Engineer: The target is a bacterial Hsp20 family protein: MRRDRFYFMFEGWPISGEDEAYPLVDLLLTHQEVCLLAEVPGVPRQALDVKIDENHVEIRGRRCEPEFFAKATHFYKLESFYGFFERRIALPVEVEPRDVKVNLCDGVLHIRIPRRRHKVVEIPVK

The starting nanobody, numbered sequentially like the target, is: QVQLVESGGGLVQAGGSLRLSCAASGITDSTTRLGWYRQAPGKERELVAGIVVGFNVFYYADSVKGRFTISRDNAKNTVYLQMNSLKPEDTAVYYCAAVEDGRGPKIYWGQGTQVTVSS

Analyst: All structures and binding changes here are computed predictions, not laboratory measurements.

Engineer: The first variant is Y59R, in the binder's CDR2. The tyrosine rests against target I52, P97, R98 and V100. What does arginine do there?

Analyst: It is expected to reduce affinity relative to the starting design, which remains our reference. No reliable binding arrangement emerges, but a positive charge probably suits neither the largely nonpolar patch nor target R98.

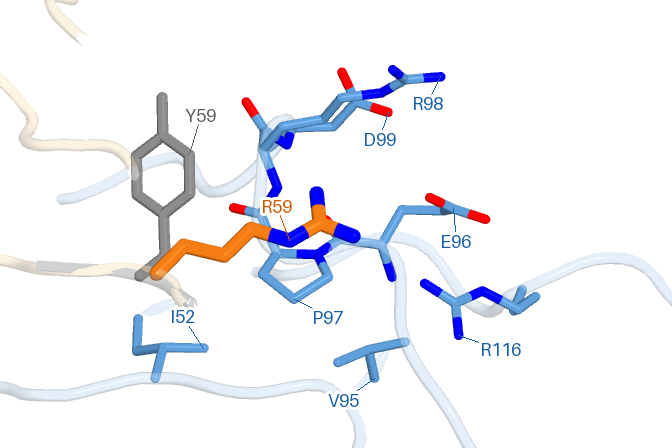
Y59R is overlaid on the reference pose near target I52, P97 and R98, with the old side chain gray, the new one orange and target residues blue. Throughout, dashed lines are the polar contacts of just the one model drawn; the text goes by what most predictions agree on, which may be fewer bonds.

Engineer: What about Y59V with G54R and F55V, all in CDR2? The backbone of G54 hydrogen-bonds to target R45, and F55 touches target R45, V102 and N103.

Analyst: The combination is predicted to destabilize the complex, and its contacts are uncertain. Shrinking both aromatic residues may cost packing, and the arginine may repel target R45, but the effects cannot be separated.

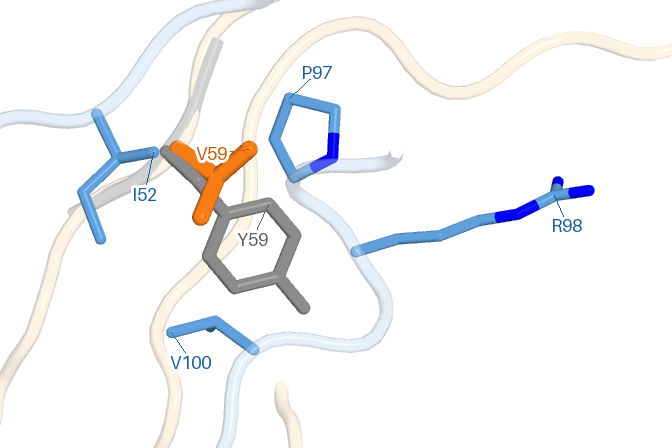
Y59V is overlaid on the reference pose beside target I52, P97, R98 and V100.

Engineer: In CDR2, F58 makes backbone-to-backbone hydrogen bonds with target V50 and I52. How does F58I fare?

Analyst: It is computed to be unfavorable, with no dependable placement of the binder. Isoleucine could form the same backbone bonds, so those contacts don't explain the loss.

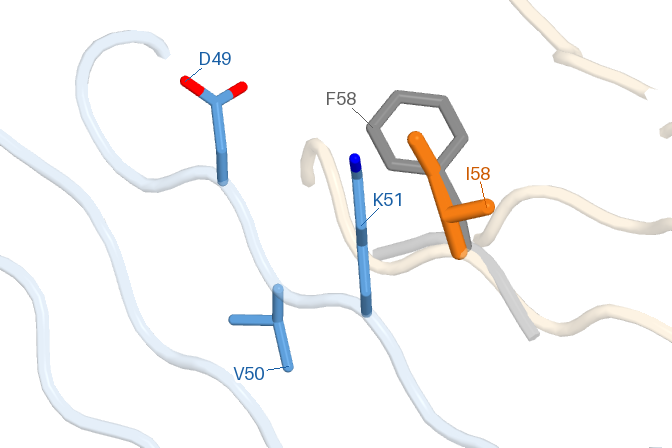
F58I is shown with target D49, V50 and K51.

Engineer: Its neighbor V57 sits against target V50 and V102. What happens with V57Y?

Analyst: Affinity is expected to fall. The new contacts are unresolved, though tyrosine may be too bulky for the space between these target strands.

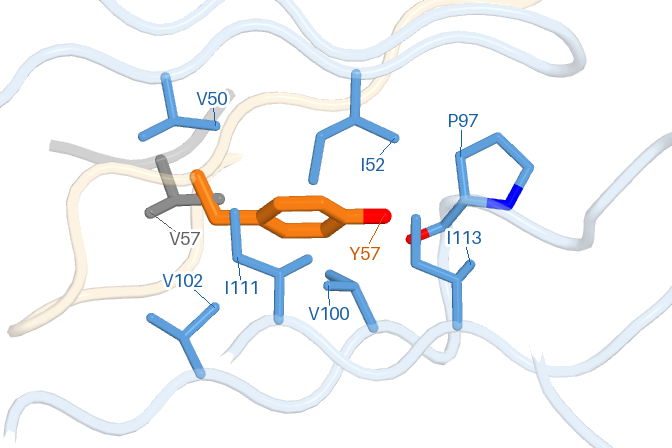
V57Y is superimposed on the reference pose near target V50, I52 and V102.

Engineer: N56, also in CDR2, hydrogen-bonds to target D49 and the backbone of target Q46, and pairs its backbone with target V50. And N56R?

Analyst: That is expected to enhance affinity greatly, and the variant becomes the reference. The arginine keeps the backbone pairing, lies against target Q46 and D49, and forms a salt bridge with D49. The charge pair probably more than repays the lost hydrogen bond to Q46.

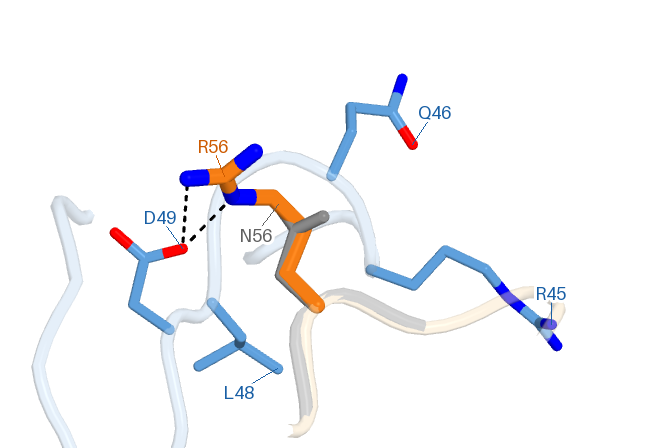
N56R is shown with target R45, Q46, L48 and D49.

Engineer: With R56 in place, the next variant combines R33V, F55Y and F58P. In CDR1, R33 touches target D99 and hydrogen-bonds to the backbone of target R98 and V100. F55 lies by target V102, and F58 pairs with the target strand.

Analyst: Together they are predicted to destabilize the complex severely, leaving no trustworthy pose. Proline lacks the amide hydrogen used in strand pairing, which makes F58P a suspect, though the other mutations may contribute.

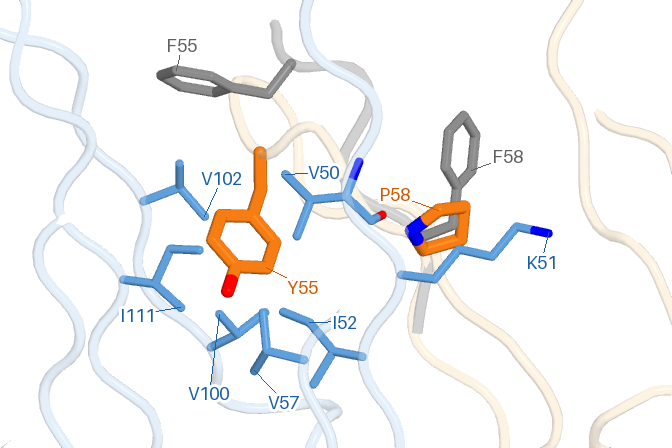
F55Y and F58P are overlaid on the reference pose near target V50, I52 and V102.

Engineer: V57I adds just a methylene group where the valine meets target V50 and V102. Does that matter?

Analyst: It is computed to be highly unfavorable. The binder cannot be placed with confidence, so I can only infer that this site has little room to spare.

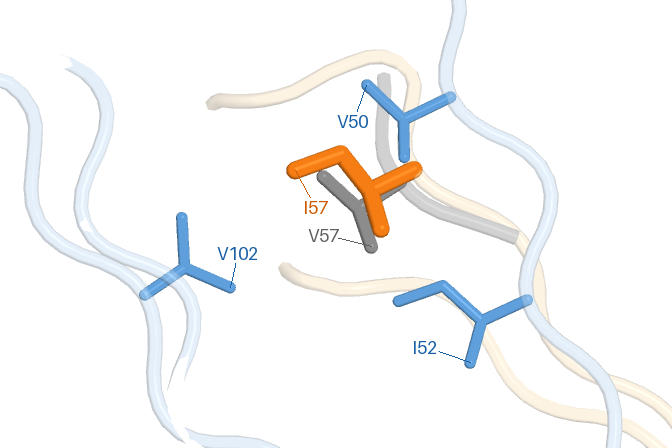
V57I is shown with target V50, I52 and V102.

Engineer: How about F58L, where the binder's backbone pairs with target V50 and I52?

Analyst: It is expected to reduce affinity sharply, and the binding geometry is uncertain. Since isoleucine also loses here, the aromatic ring may support the local conformation in a way the target contacts don't reveal.

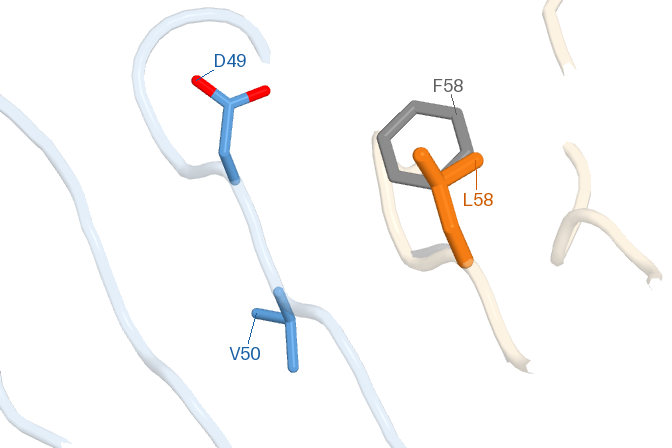
F58L is shown beside target D49 and V50.

Engineer: Next come V52F, G54W and F55Y in CDR2. V52 and F55 both touch target V102, while G54 bonds to target R45.

Analyst: A large destabilization of the complex is predicted, without a clear binding mode. Each residue grows, so crowding is plausible, as is the loss of glycine's backbone freedom. No single mutation can be blamed.

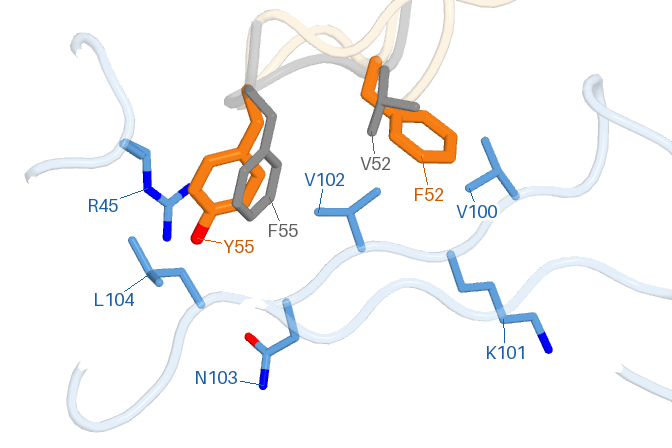
F55Y and V52F are superimposed on the reference pose near target R45, V102 and N103.

Engineer: What of R33N, G54I and Y59W? They replace the arginine bonded to the backbone of target R98 and V100, the glycine by target R45, and the tyrosine against target I52 and P97.

Analyst: This set is computed to be strongly unfavorable, and its contacts cannot be read reliably. Asparagine may be too short to reach the target, or either larger residue may fit poorly.

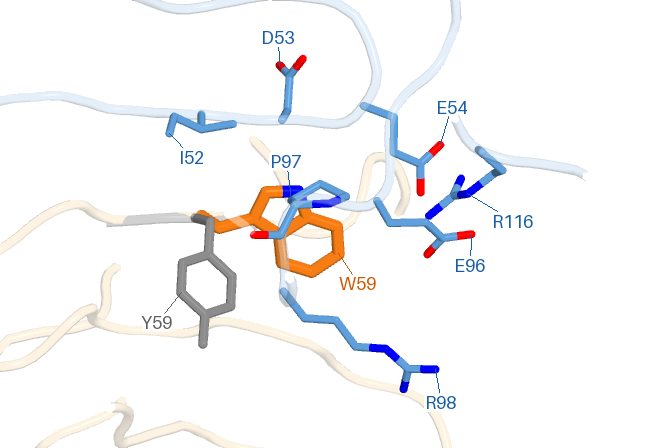
Y59W is overlaid on the reference pose near target I52, P97 and R98.

Engineer: V57A trims the side chain facing target V50 and V102. What follows?

Analyst: Affinity is expected to drop steeply. No convincing pose results, but alanine probably leaves a gap in the hydrophobic packing. With tyrosine and isoleucine also losing, the site seems closely matched to valine.

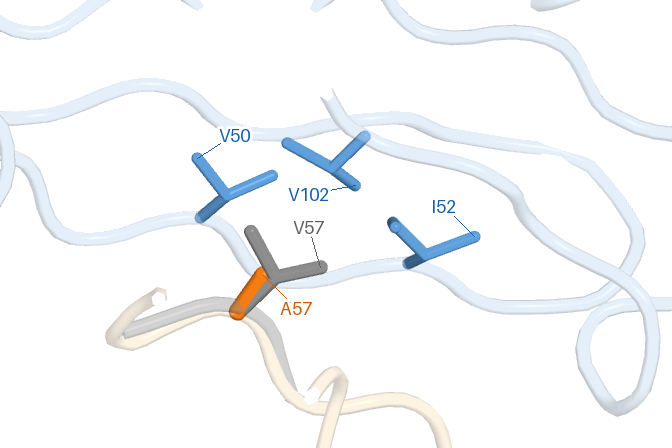
V57A is shown with target V50, I52 and V102.

Engineer: And F55I alone, replacing the ring that lies against target R45, V102 and N103?

Analyst: It is predicted to destabilize the complex greatly. Where the isoleucine would sit is unclear, but a shorter, branched side chain may not cover the surface that the flat ring does.

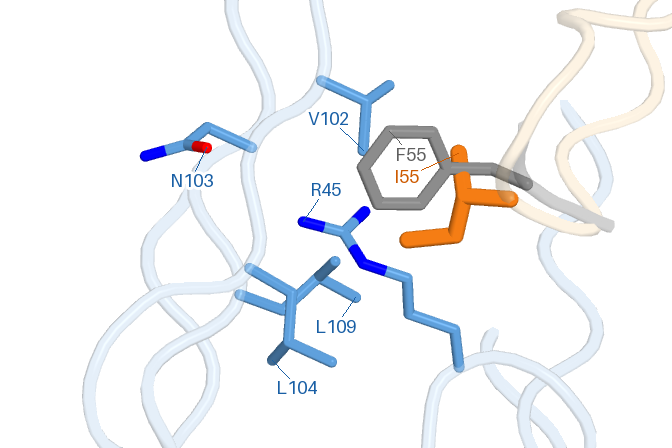
F55I is shown with target R45, V102 and N103.

Engineer: Another variant joins R33F with G102S and P105R in CDR3. R33 bonds to the backbone of target R98 and V100, while neither CDR3 residue has a lasting target contact.

Analyst: This is expected to enhance affinity, and all three mutations join R56 in the reference. Binder F33 packs against target P97, R98 and V100. Binder R105 forms a salt bridge with target D99, despite lying near the positive target R98, and binder S102 makes no consistent contact.

Elsewhere, binder D101 gains a salt bridge with target K101, and binder I107 meets target R98. Binder Y59 gives up target R98 and V100 and touches target D53. The new packing and charge pairs plausibly outweigh the lost hydrogen bonds, but the credit belongs to the set.

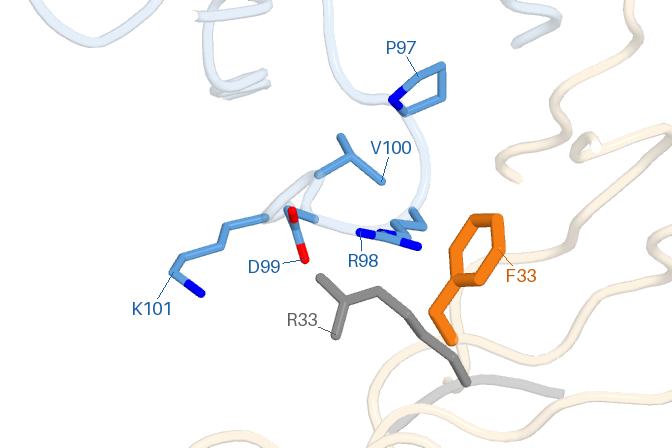
R33F is shown with target P97, R98, D99, V100 and K101.

Engineer: From there, what about T32N and L34M in CDR1, with I107T in CDR3? Of these, only I107 steadily touches the target, at R98.

Analyst: Predicted affinity is essentially unchanged, so the reference stays. The threonine hydrogen-bonds to target R98, perhaps an even trade for the packing, and the new CDR1 residues still don't engage the target.

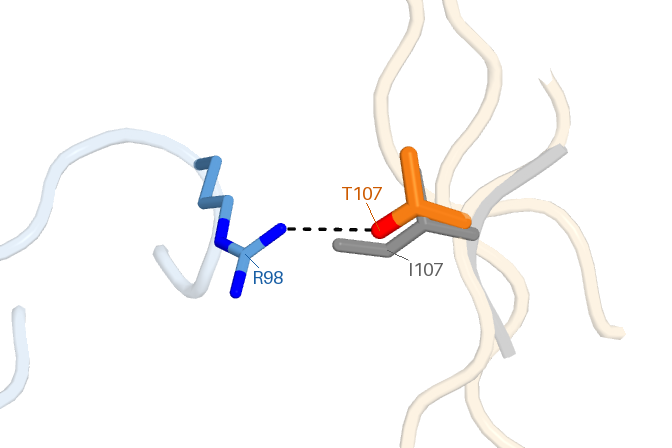
I107T is shown beside target R98.

Engineer: And R103G, at a CDR3 position with no persistent target contact?

Analyst: It is computed to be about neutral and is not carried forward. The glycine has no steady contact either, which probably explains the indifference.

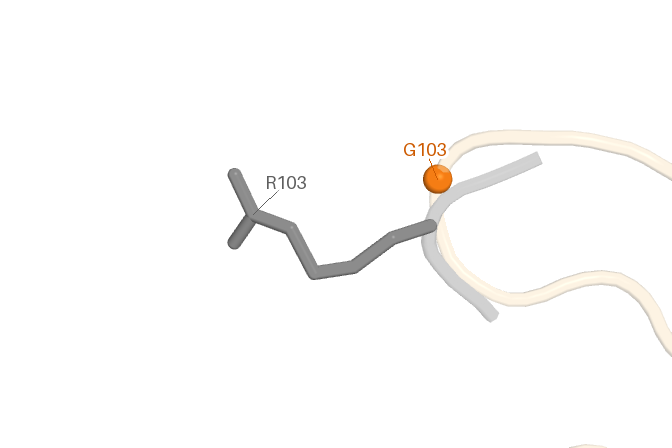
R103G is shown with no target residue close enough to be drawn.

Engineer: Which design is best overall?

Analyst: The one carrying R33F, N56R, G102S and P105R. It is expected to bind far more strongly than the start, although its modelled interface is only moderately confident. Its sequence is: QVQLVESGGGLVQAGGSLRLSCAASGITDSTTFLGWYRQAPGKERELVAGIVVGFRVFYYADSVKGRFTISRDNAKNTVYLQMNSLKPEDTAVYYCAAVEDSRGRKIYWGQGTQVTVSS

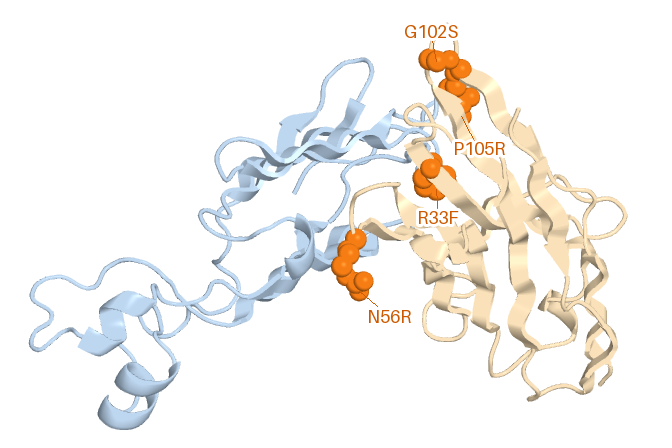
The final complex is shown with the target pale blue, the binder pale orange and the side chains that differ from the start as orange spheres.

Engineer: So what does this target want from a binder?

Analyst: The predictions favor backbone pairing between binder positions 56, 58 and 60 and the target strand at V50 and I52. Around it they favor closely fitted nonpolar and aromatic side chains on the binder: valine at 57, phenylalanine at 55 and 58, and tyrosine at 59.

They also favor complementary charges. Arginine at binder position 56, facing target D49, is the clearest single gain. Phenylalanine at 33, against target P97, R98 and V100, and arginine at 105, facing target D99, are favored as part of a combination.

They argue against resizing binder V57, swapping the rings at 55 or 58 for aliphatic side chains, or putting arginine at 59. Proline at 58 and bulky residues at 52 or 54 also look risky, though they appear only alongside other mutations. Binder positions 32, 34, 103 and 107 tolerate the changes tried, with no predicted gain.